The target was a histidine kinase from the Rhizobium/Agrobacterium group, possibly a single domain of it.

Target sequence: MQSIHRPDGDPTLDNAVEAIRPSFDDLVSLANVRVEAAAGPDMPEVFVALARRAESMGWTLDVAEEAIRKLAHELLGARGAFLD

Starting antibody Fv, numbered sequentially along each chain: VH: QVQLVQSGAEVKKPGASVKVSCKASGYSFEIDAIHWVRQAPGQGLEWMGRIIPRYTTAKYAPRLQDRVTMTRDTSTSTVYMELSSLRSEDTAVYYCARLNLLVVDEDDDMEYWGQGTTVTVSS VL: DVVMTQSPLSLPVTLGQPASISCKSSQSLLNFLGITALNWFQQRPGQSPRRLIYKASNRASGVPDRFSGSGSGTDFTLKISRVEAEDVGVYYCMQSTQFPLTFGQGTRLEIK

Predicted complex (target, then binder):
């Protein structure tokens, strides 16, 4: 599994998104996880575990969970689907 | 009902490129990763890379990253693997697969393989 | 890269007798989810691979109960309790803890 980078300077949501993205992409690539549920209020346990891993690296849990929701929205969006 | 159907066998000369297609049917393919695995004659399995079709996010085996490109066409539910600068060592059967490799939800141990595409590289 | 080492590479077995295949990894396959990401695949002659075992010890759907997997950390075993003629083929372990995904060399099972 990719490691999650520690916060460096300003622990913003955008920085958390980029820190978590490699681990999020690996998880989605390796397992059939319910990405749509991760985008919502009842985050599946596998994504809660990812958020807690980010917390162990120094991110607040709230910021880590919101970063995961943002990554899930990006994955589920139609970005590029019709332009391809 | 879910199927992965690959393009037909190819014969190529060294230095050429090959592009193998893998069409998903019977299920939306956009979110799950598609892996590519090859097998040289009499040899074992080698993971080449994977793509997440909706994101066009690809990750490649380091040994191949300079020569492999994976792309997709969501309108036809098809992914492609292109291998350039072919060598005789690239002679193999190429498989695409949708695999749940961690199975975090035990009711979903999904596994689908294409039928394989034989690529022969000879002078 | 995680190196996967199988033994034996060739396994002749008498029909109806047990078979055992070892797989060792160069590092632990236990991930942060508490999942041991070790898979076993069977490839019958002329066919695509088929998964037998996931998470070291869980049988995939439709796999006969004569197949079992065990092990943890870096040492894993696939067992066939009574080998049948249809079990002829090559068996691969594969780790899915990190990219690149890596397979063992394969174990060719033959009826003697």
């Amino acid at each position: 599994m990719q490691s999650i980078h520690r916060p460096d300077g300003d622990p913003t949501l955008d920085n958390a998104v980029e820190a978590i993205r490699p681990s999020f992409d690996d998880l989605v690539s390796l397992a059939n996880v319910r990405v749509e549920a991760a985008a919502g209020p009842d985050m599946p346990e596998v994504f809660v575990a990812l958020a807690r891993r980010a917390e162990s690296m120094g991110w607040t849990l709230d910021v880590a969970e919101e970063a995961i929701r943002k990554l899930a929205h990006e994955l589920l969006g139609a970005r590029g689907a019709f332009l391809d | 009902q879910v199927q992965l159907v690959q393009s037909g066998a190819e014969v190529k000369k060294p230095g050429a490129s090959v592009k193998v297609s893998c069409k998903a049917s019977g299920y939306s393919f956009e979110i799950d990763a598609i892996h590519w695995v090859r097998q040289a004659p009499g040899q074992g399995l080698e993971w080449m890379g994977r793509i997440i079709p909706r994101y066009t996010t690809a990750k490649y085996a380091p040994r191949l990253q300079d020569r492999v490109t994976m792309t997709r066409d969501t309108s036809t539910s098809t992914v492609y693997m292109e291998l350039s600068s072919l060598r005789s060592e690239d002679t193999a059967v190429y498989y695409c697969a949708r695999l749940n490799l961690l199975v975090v939800d035990e009711d979903d141990d999904m596994e689908y393989w294409g039928q394989g595409t034989t690529v022969t590289v000879s002078s | 890269d995680v190196v996967m080492t199988q033994s034996p590479l060739s396994l002749p077995v008498t029909l109806g007798q047990p078979a055992s295949i070892s797989c060792k990894s160069s590092q632990s396959l236990l991930n942060f989810l508490g999942i041991t990401a070790l898979n076993w695949f069977q490839q019958r002659p002329g066919q695509s691979p088929r998964r037998l075992i996931y998470k070291a010890s869980n049988r995939a759907s439709g796999v006969p109960d004569r197949f079992s997997g065990s092990g943890s950390g870096t040492d894993f075993t696939l067992k066939i309790s009574r080998v049948e003629a249809e079990d002829v083929g090559v068996y691969y372990c594969m780790q899915s803890t990190q990219f690149p995904l890596t397979f063992g060399q394969g174990t060719r099972l033959e009826i003697k």

All structures and changes in binding were predicted by computer, and none was measured in the lab.

The first step assessed heavy-chain Tyr55 to Phe, and predicted binding was on par with that of the running best, the starting design. In CDR-H2, tyrosine had rested against target Leu75. Phenylalanine, which lacks the hydroxyl, also reached target Val28 and Val35, but the wider nonpolar contact brought no clear benefit and was not kept.

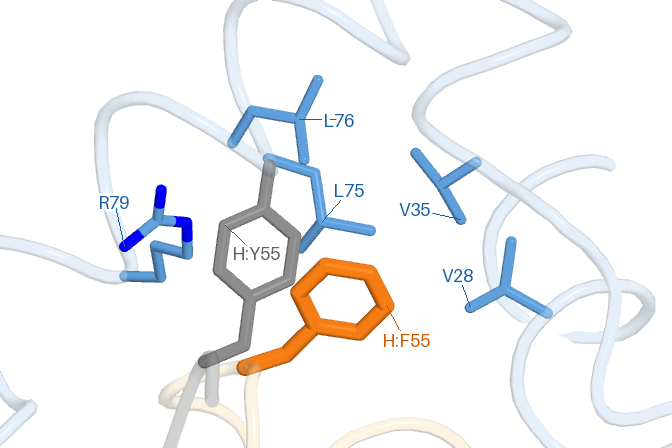
Heavy-chain Tyr55 to Phe, with the old side chain gray, the new one orange and target residues, including Val28, Val35 and Leu75, blue. Throughout, dashed lines are the polar contacts of just the one model drawn; some don't hold up in repeat predictions, and the text doesn't count them.

Light-chain Phe99 to Tyr together with light-chain Leu101 to Lys was predicted to be strongly unfavorable. In CDR-L3, Phe99 had lain against target Asp26, Ser29 and Leu30, while Leu101 grazed Leu30. The variant could not be placed reliably, so its contacts were unknown. Added polarity beside target Leu30 may have been costly, though neither replacement was tried alone.

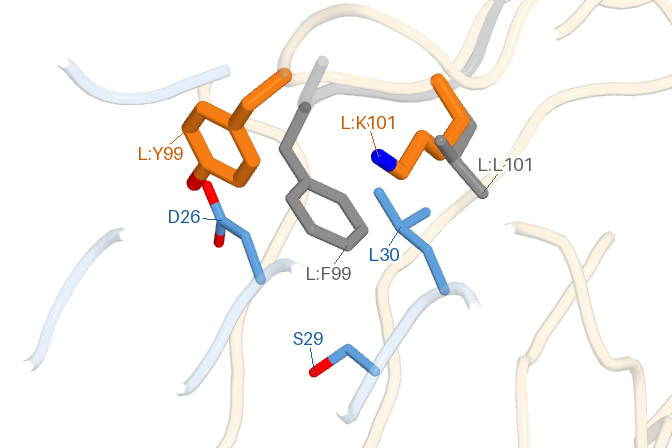
Light-chain Phe99 to Tyr and Leu101 to Lys, laid onto the earlier pose beside target Asp26, Ser29 and Leu30.

The binder bearing heavy-chain Tyr55 to Val was predicted to engage the target far more tightly than the running best. The smaller valine gave up the contact with target Leu75 and found no lasting partner, while light-chain Leu101 settled against target Leu30. These contacts did not readily explain so large a gain. The variant became the running best.

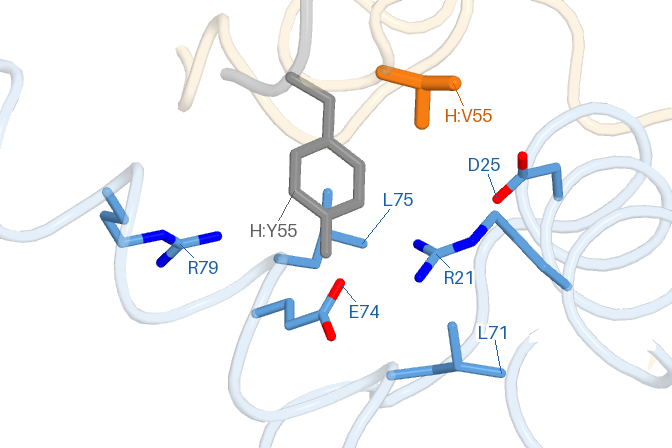
Heavy-chain Tyr55 to Val, near target Asp25, Glu74 and Leu75.

Light-chain Phe32 to Asp came out behind the running best in the predictions. The CDR-L1 ring had touched target Met1, Ala49, Leu50 and Arg53, whereas aspartate kept only Arg53, forming a salt bridge with it. The charge pair apparently did not repay the loss of broad nonpolar packing, and phenylalanine stayed.

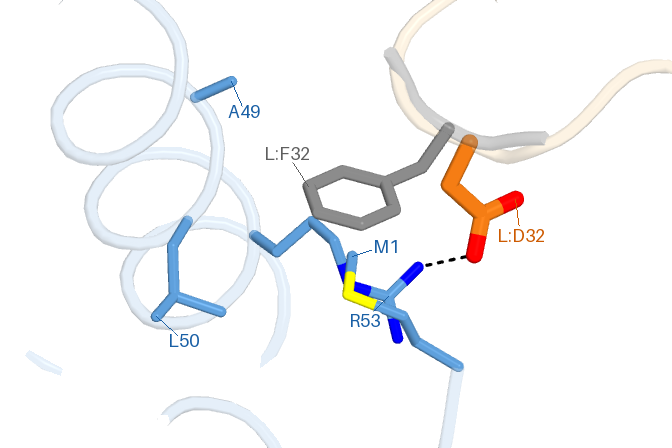
Light-chain Phe32 to Asp, with target Met1, Ala49, Leu50 and Arg53.

When it came to heavy-chain Leu102 to Lys with light-chain Leu101 to Trp, modelled binding got much worse. In CDR-H3, Leu102 had made a backbone-to-backbone hydrogen bond with target Leu30 and nestled against Leu30 and Ala31. Lysine held none of these contacts, while the light-chain tryptophan still met Leu30. The new charge, the added bulk or both may have unsettled CDR-H3.

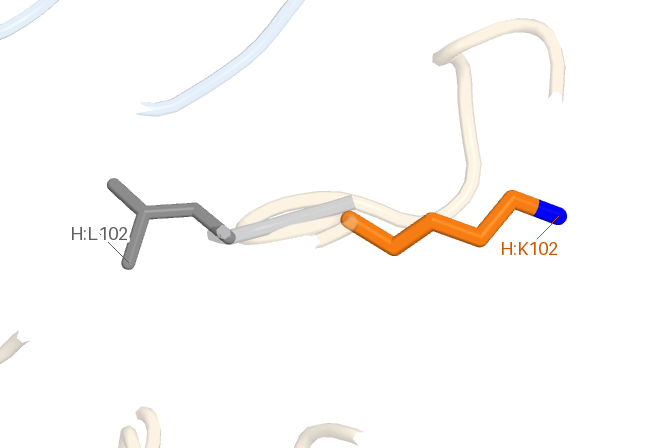
Heavy-chain Leu102 to Lys, with the old binder laid onto the new pose and no target residue close enough to draw.

Changing heavy-chain Ala33 to Asn left the predicted hold on the target far looser. This CDR-H1 alanine had sat against target Ser29. Asparagine added hydrogen bonds to target Val28, Ala31 and Asn32, but the binder shifted. Heavy-chain His35 lost its bond to the target Ser29 backbone, and heavy-chain Arg50 its salt bridge with target Asp26. The original pose probably had little room here.

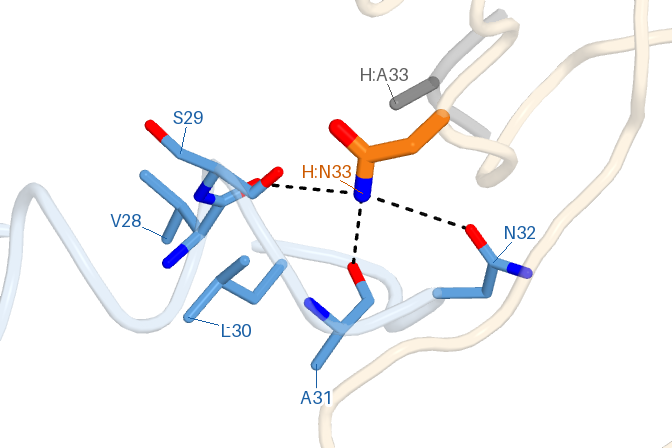
Heavy-chain Ala33 to Asn, overlaid in the new pose with target Val28 through Asn32.

The next step assessed heavy-chain Arg50 to Gln, whose computed binding was far weaker than that of the running best. The CDR-H2 arginine had paired with target Asp26 and both hydrogen-bonded to and leaned on target Ser29. Shorter, neutral glutamine kept only a hydrogen bond to Ser29, and the pose moved, suggesting that arginine's charge and reach helped anchor the binder.

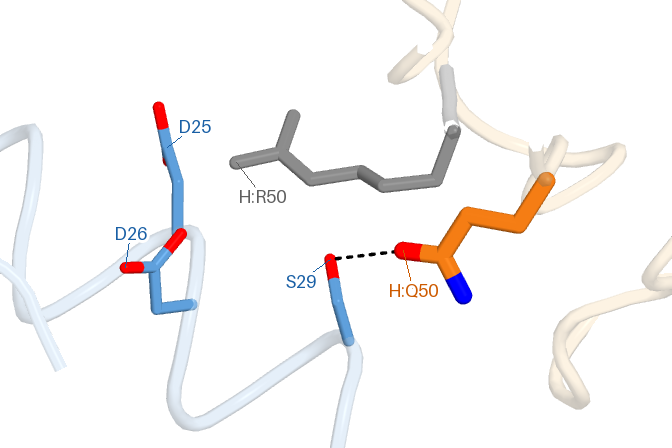
Heavy-chain Arg50 to Gln, with target Asp25, Asp26 and Ser29.

Heavy-chain Ile31 to Thr was unfavorable for predicted binding. In CDR-H1, isoleucine had made no consistent contact, whereas threonine met target Val35 and Leu75. However, heavy-chain Glu30 came near the similarly charged target Glu36, and contacts with target Asp25 and Leu30 were lost elsewhere. Those costs may have outweighed the new packing.

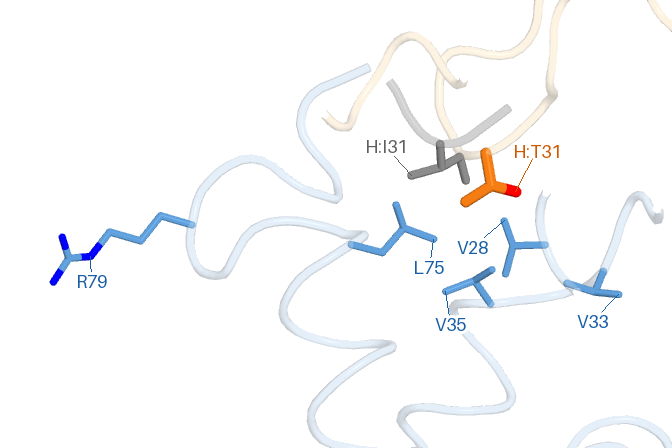
Heavy-chain Ile31 to Thr, near target Val28, Val35 and Leu75.

The binder bearing heavy-chain Ala33 to Arg and heavy-chain Leu101 to Asn was expected to engage the target far less tightly. Arginine left target Ser29 and bonded to the backbone of target Val28, Ala31 and Val33. In CDR-H3, asparagine lost leucine's backbone pairing with target Leu30. The pose shifted, and the heavy-chain His35 bond and Arg50 salt bridge again disappeared. Crowding at heavy-chain position 33 was a plausible cause, but either replacement could have contributed.

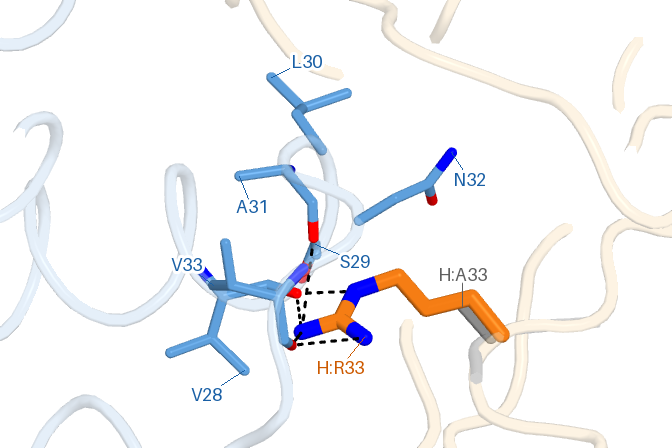
Heavy-chain Ala33 to Arg, overlaid in the new pose with target Val28 through Val33.

Heavy-chain Asp108 to Thr with light-chain Ser96 to Ala came out ahead in the predictions, and both entered the running best. The CDR-H3 aspartate had touched and hydrogen-bonded to target Asn32. Neutral threonine stayed against it, with hydrogen bonds now involving the backbone of each residue. Light-chain position 96 only brushed target Leu30 before and after. A better fit around Asn32 was possible, but the credit could not be divided.

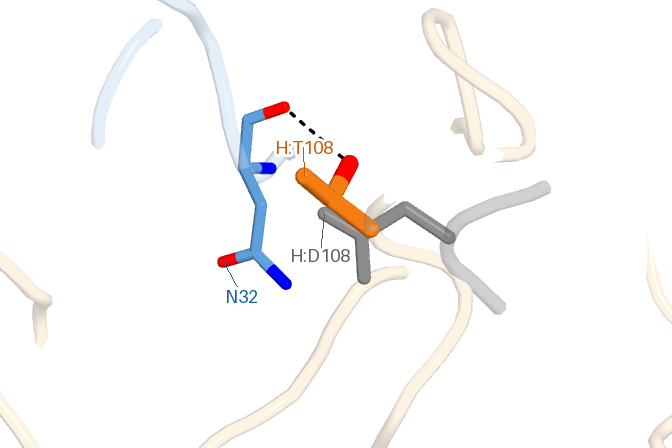
Heavy-chain Asp108 to Thr, with target Asn32.

As for heavy-chain Val55 to Tyr, predicted binding stayed about where it was. Valine by now touched target Leu75, and tyrosine kept that contact while adding packing and a hydrogen bond with target Asp25. Valine's earlier advantage did not reappear, so it may have depended on the surrounding sequence. The running best retained valine.

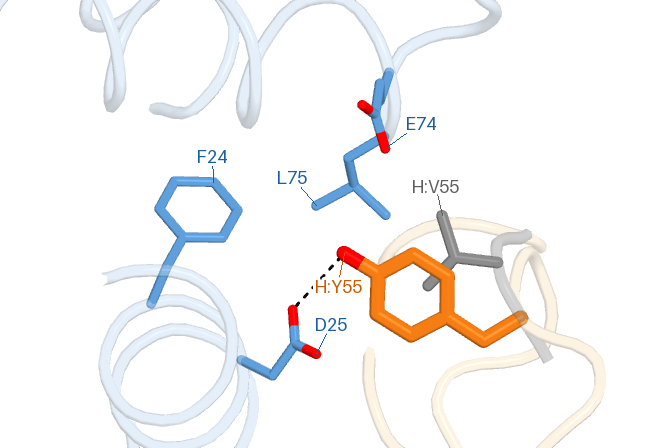
Heavy-chain Val55 to Tyr, with target Phe24, Asp25, Glu74 and Leu75.

Changing heavy-chain Asp32 to Tyr made the modelled hold tighter. The CDR-H1 aspartate had scarcely reached target Asn32, whereas tyrosine lay against it, and heavy-chain Ile52 gained contact with target Val28. A neutral ring probably offered the asparagine's flat amide a better surface than a short acid did. This variant became the running best.

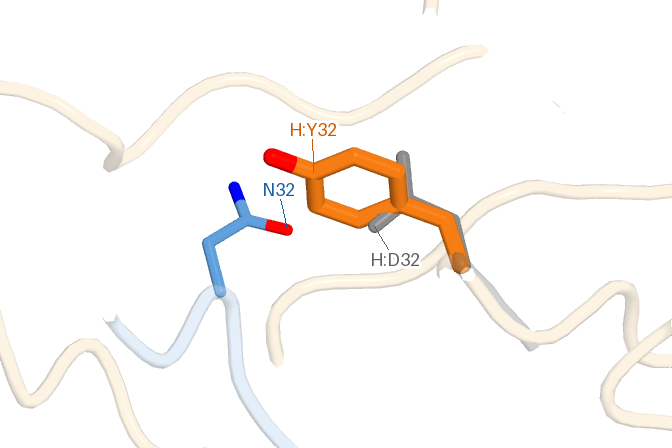
Heavy-chain Asp32 to Tyr, with target Asn32.

Heavy-chain Met110 to Gln was assessed next, and its predicted binding roughly matched that of the running best. Both side chains only skimmed target Asn32, so this CDR-H3 position seemed too peripheral for the added polarity to matter. Methionine stayed.

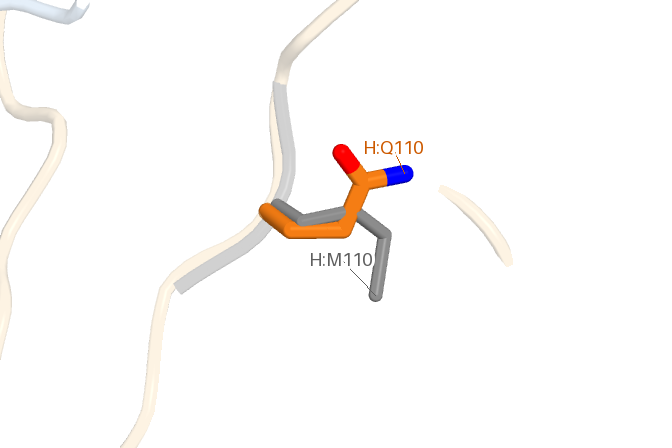
Heavy-chain Met110 to Gln, with no target residue close enough to draw.

Heavy-chain Ala33 to Val was computed to be unfavorable. Valine still sat against target Ser29, but heavy-chain Val55 parted from target Asp25 and light-chain Leu101 from target Leu30, while other contacts formed. Taken with the asparagine and arginine variants, this suggested that even modest extra bulk fitted poorly here.

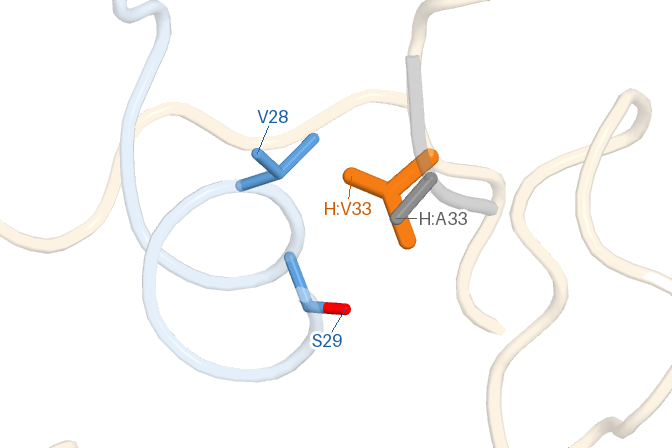
Heavy-chain Ala33 to Val, with target Val28 and Ser29.

The binder bearing heavy-chain Arg54 to Ala and heavy-chain Val104 to Ile was predicted to engage the target about as tightly as the running best. In CDR-H2, alanine lost arginine's hydrogen bonds to the backbone of target Leu75 and Leu76 but still touched Leu75. In CDR-H3, isoleucine met target Ala31 and Val46 as valine had. Neither replacement was carried forward.

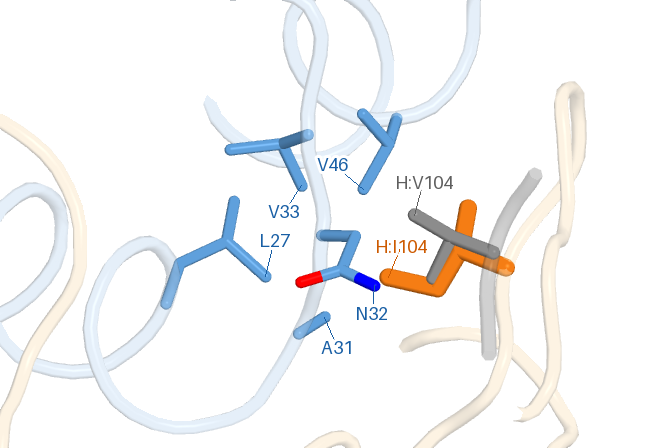
Heavy-chain Val104 to Ile in the paired variant, near target Ala31 and Val46.

Light-chain Thr97 to Ile came out about level with the running best in the predictions and was not kept. This CDR-L3 position held target Met1 through a backbone-to-backbone hydrogen bond in both designs, which probably explained why the side chain mattered little.

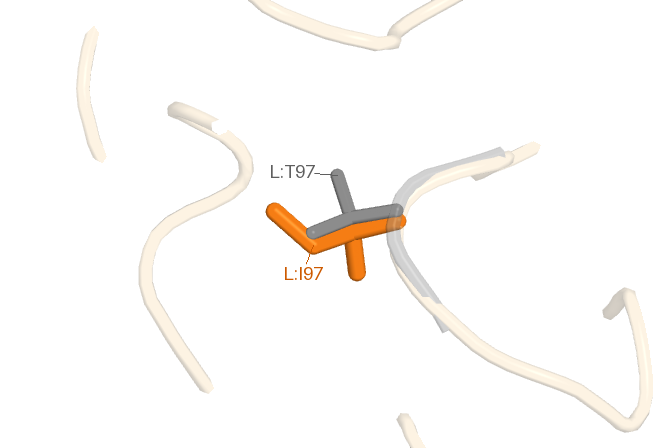
Light-chain Thr97 to Ile, with no target residue close enough to draw.

With heavy-chain Val104 to Ile alone, computed binding stayed about the same, and valine remained. Both residues lay against target Ala31 and Val46, so the extra carbon found no new partner. This also suggested that isoleucine had not been masking a real cost of removing heavy-chain Arg54 in the earlier pair.

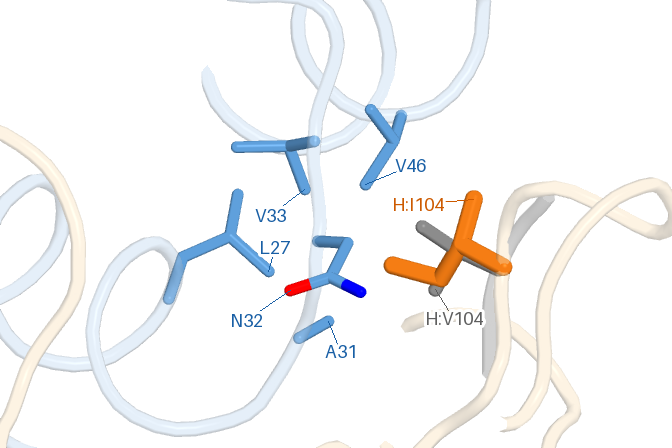
Heavy-chain Val104 to Ile, near target Leu27, Ala31 and Val46.

Changing heavy-chain Lys59 to Arg left the predicted hold neither clearly tighter nor looser. Either CDR-H2 residue formed a salt bridge with target Asp26, and arginine also rested against that residue and target Gln2. Either positive side chain seemed to suffice, and lysine stayed.

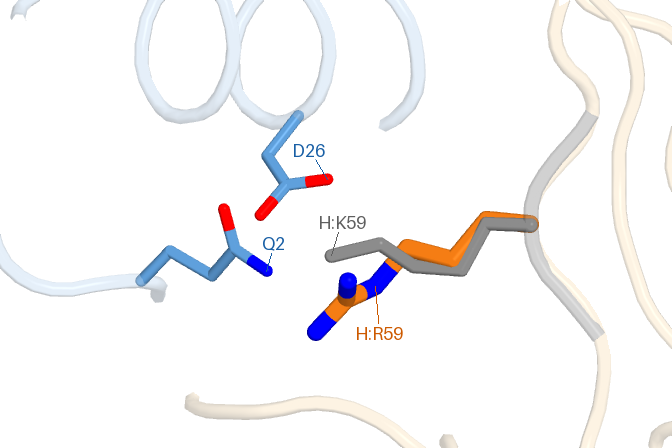
Heavy-chain Lys59 to Arg, with target Gln2 and Asp26.

The best design overall carried heavy-chain Asp32 to Tyr, Tyr55 to Val and Asp108 to Thr, plus light-chain Ser96 to Ala. It was predicted to bind far better than the starting design, and its interface was modelled with confidence.

Final sequence: VH: QVQLVQSGAEVKKPGASVKVSCKASGYSFEIYAIHWVRQAPGQGLEWMGRIIPRVTTAKYAPRLQDRVTMTRDTSTSTVYMELSSLRSEDTAVYYCARLNLLVVDEDTDMEYWGQGTTVTVSS VL: DVVMTQSPLSLPVTLGQPASISCKSSQSLLNFLGITALNWFQQRPGQSPRRLIYKASNRASGVPDRFSGSGSGTDFTLKISRVEAEDVGVYYCMQATQFPLTFGQGTRLEIK

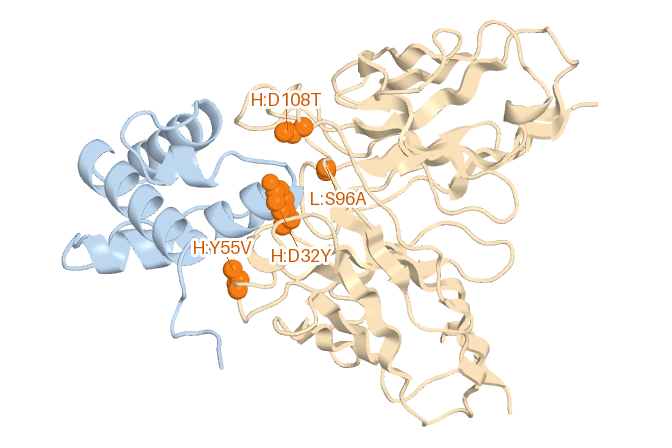
The whole final complex, with the target pale blue, the binder pale orange and side chains that differ from the start as orange spheres.

The predictions favored a binder built around the target stretch from Asp25 to Asn32. Target Asp26 was best met by heavy-chain Arg50, supported by lysine or arginine at heavy-chain position 59. Target Ser29 suited the small heavy-chain Ala33, with heavy-chain His35 bonding to its backbone. Target Leu30 sat among nonpolar residues, pairing with the backbone of heavy-chain Leu101 and Leu102 and touching light-chain Phe99 and Leu101, although the replacements at those positions all came in pairs. Beside target Asn32, the favored designs had neutral heavy-chain Tyr32 and Thr108 in place of aspartates, the threonine tried only alongside light-chain Ala96.

Beyond that stretch, the predictions favored the aromatic light-chain Phe32 against target Met1, Ala49, Leu50 and Arg53, and isoleucine over threonine at heavy-chain position 31. Valine at heavy-chain position 55 helped greatly in one background but was level with tyrosine in another. Heavy-chain positions 54, 104 and 110 and light-chain position 97 tolerated what was tried. The predictions argued against enlarging heavy-chain Ala33, neutralizing heavy-chain Arg50 or putting charged and polar side chains into the nonpolar contacts, and new hydrogen bonds did not make up for a displaced pose.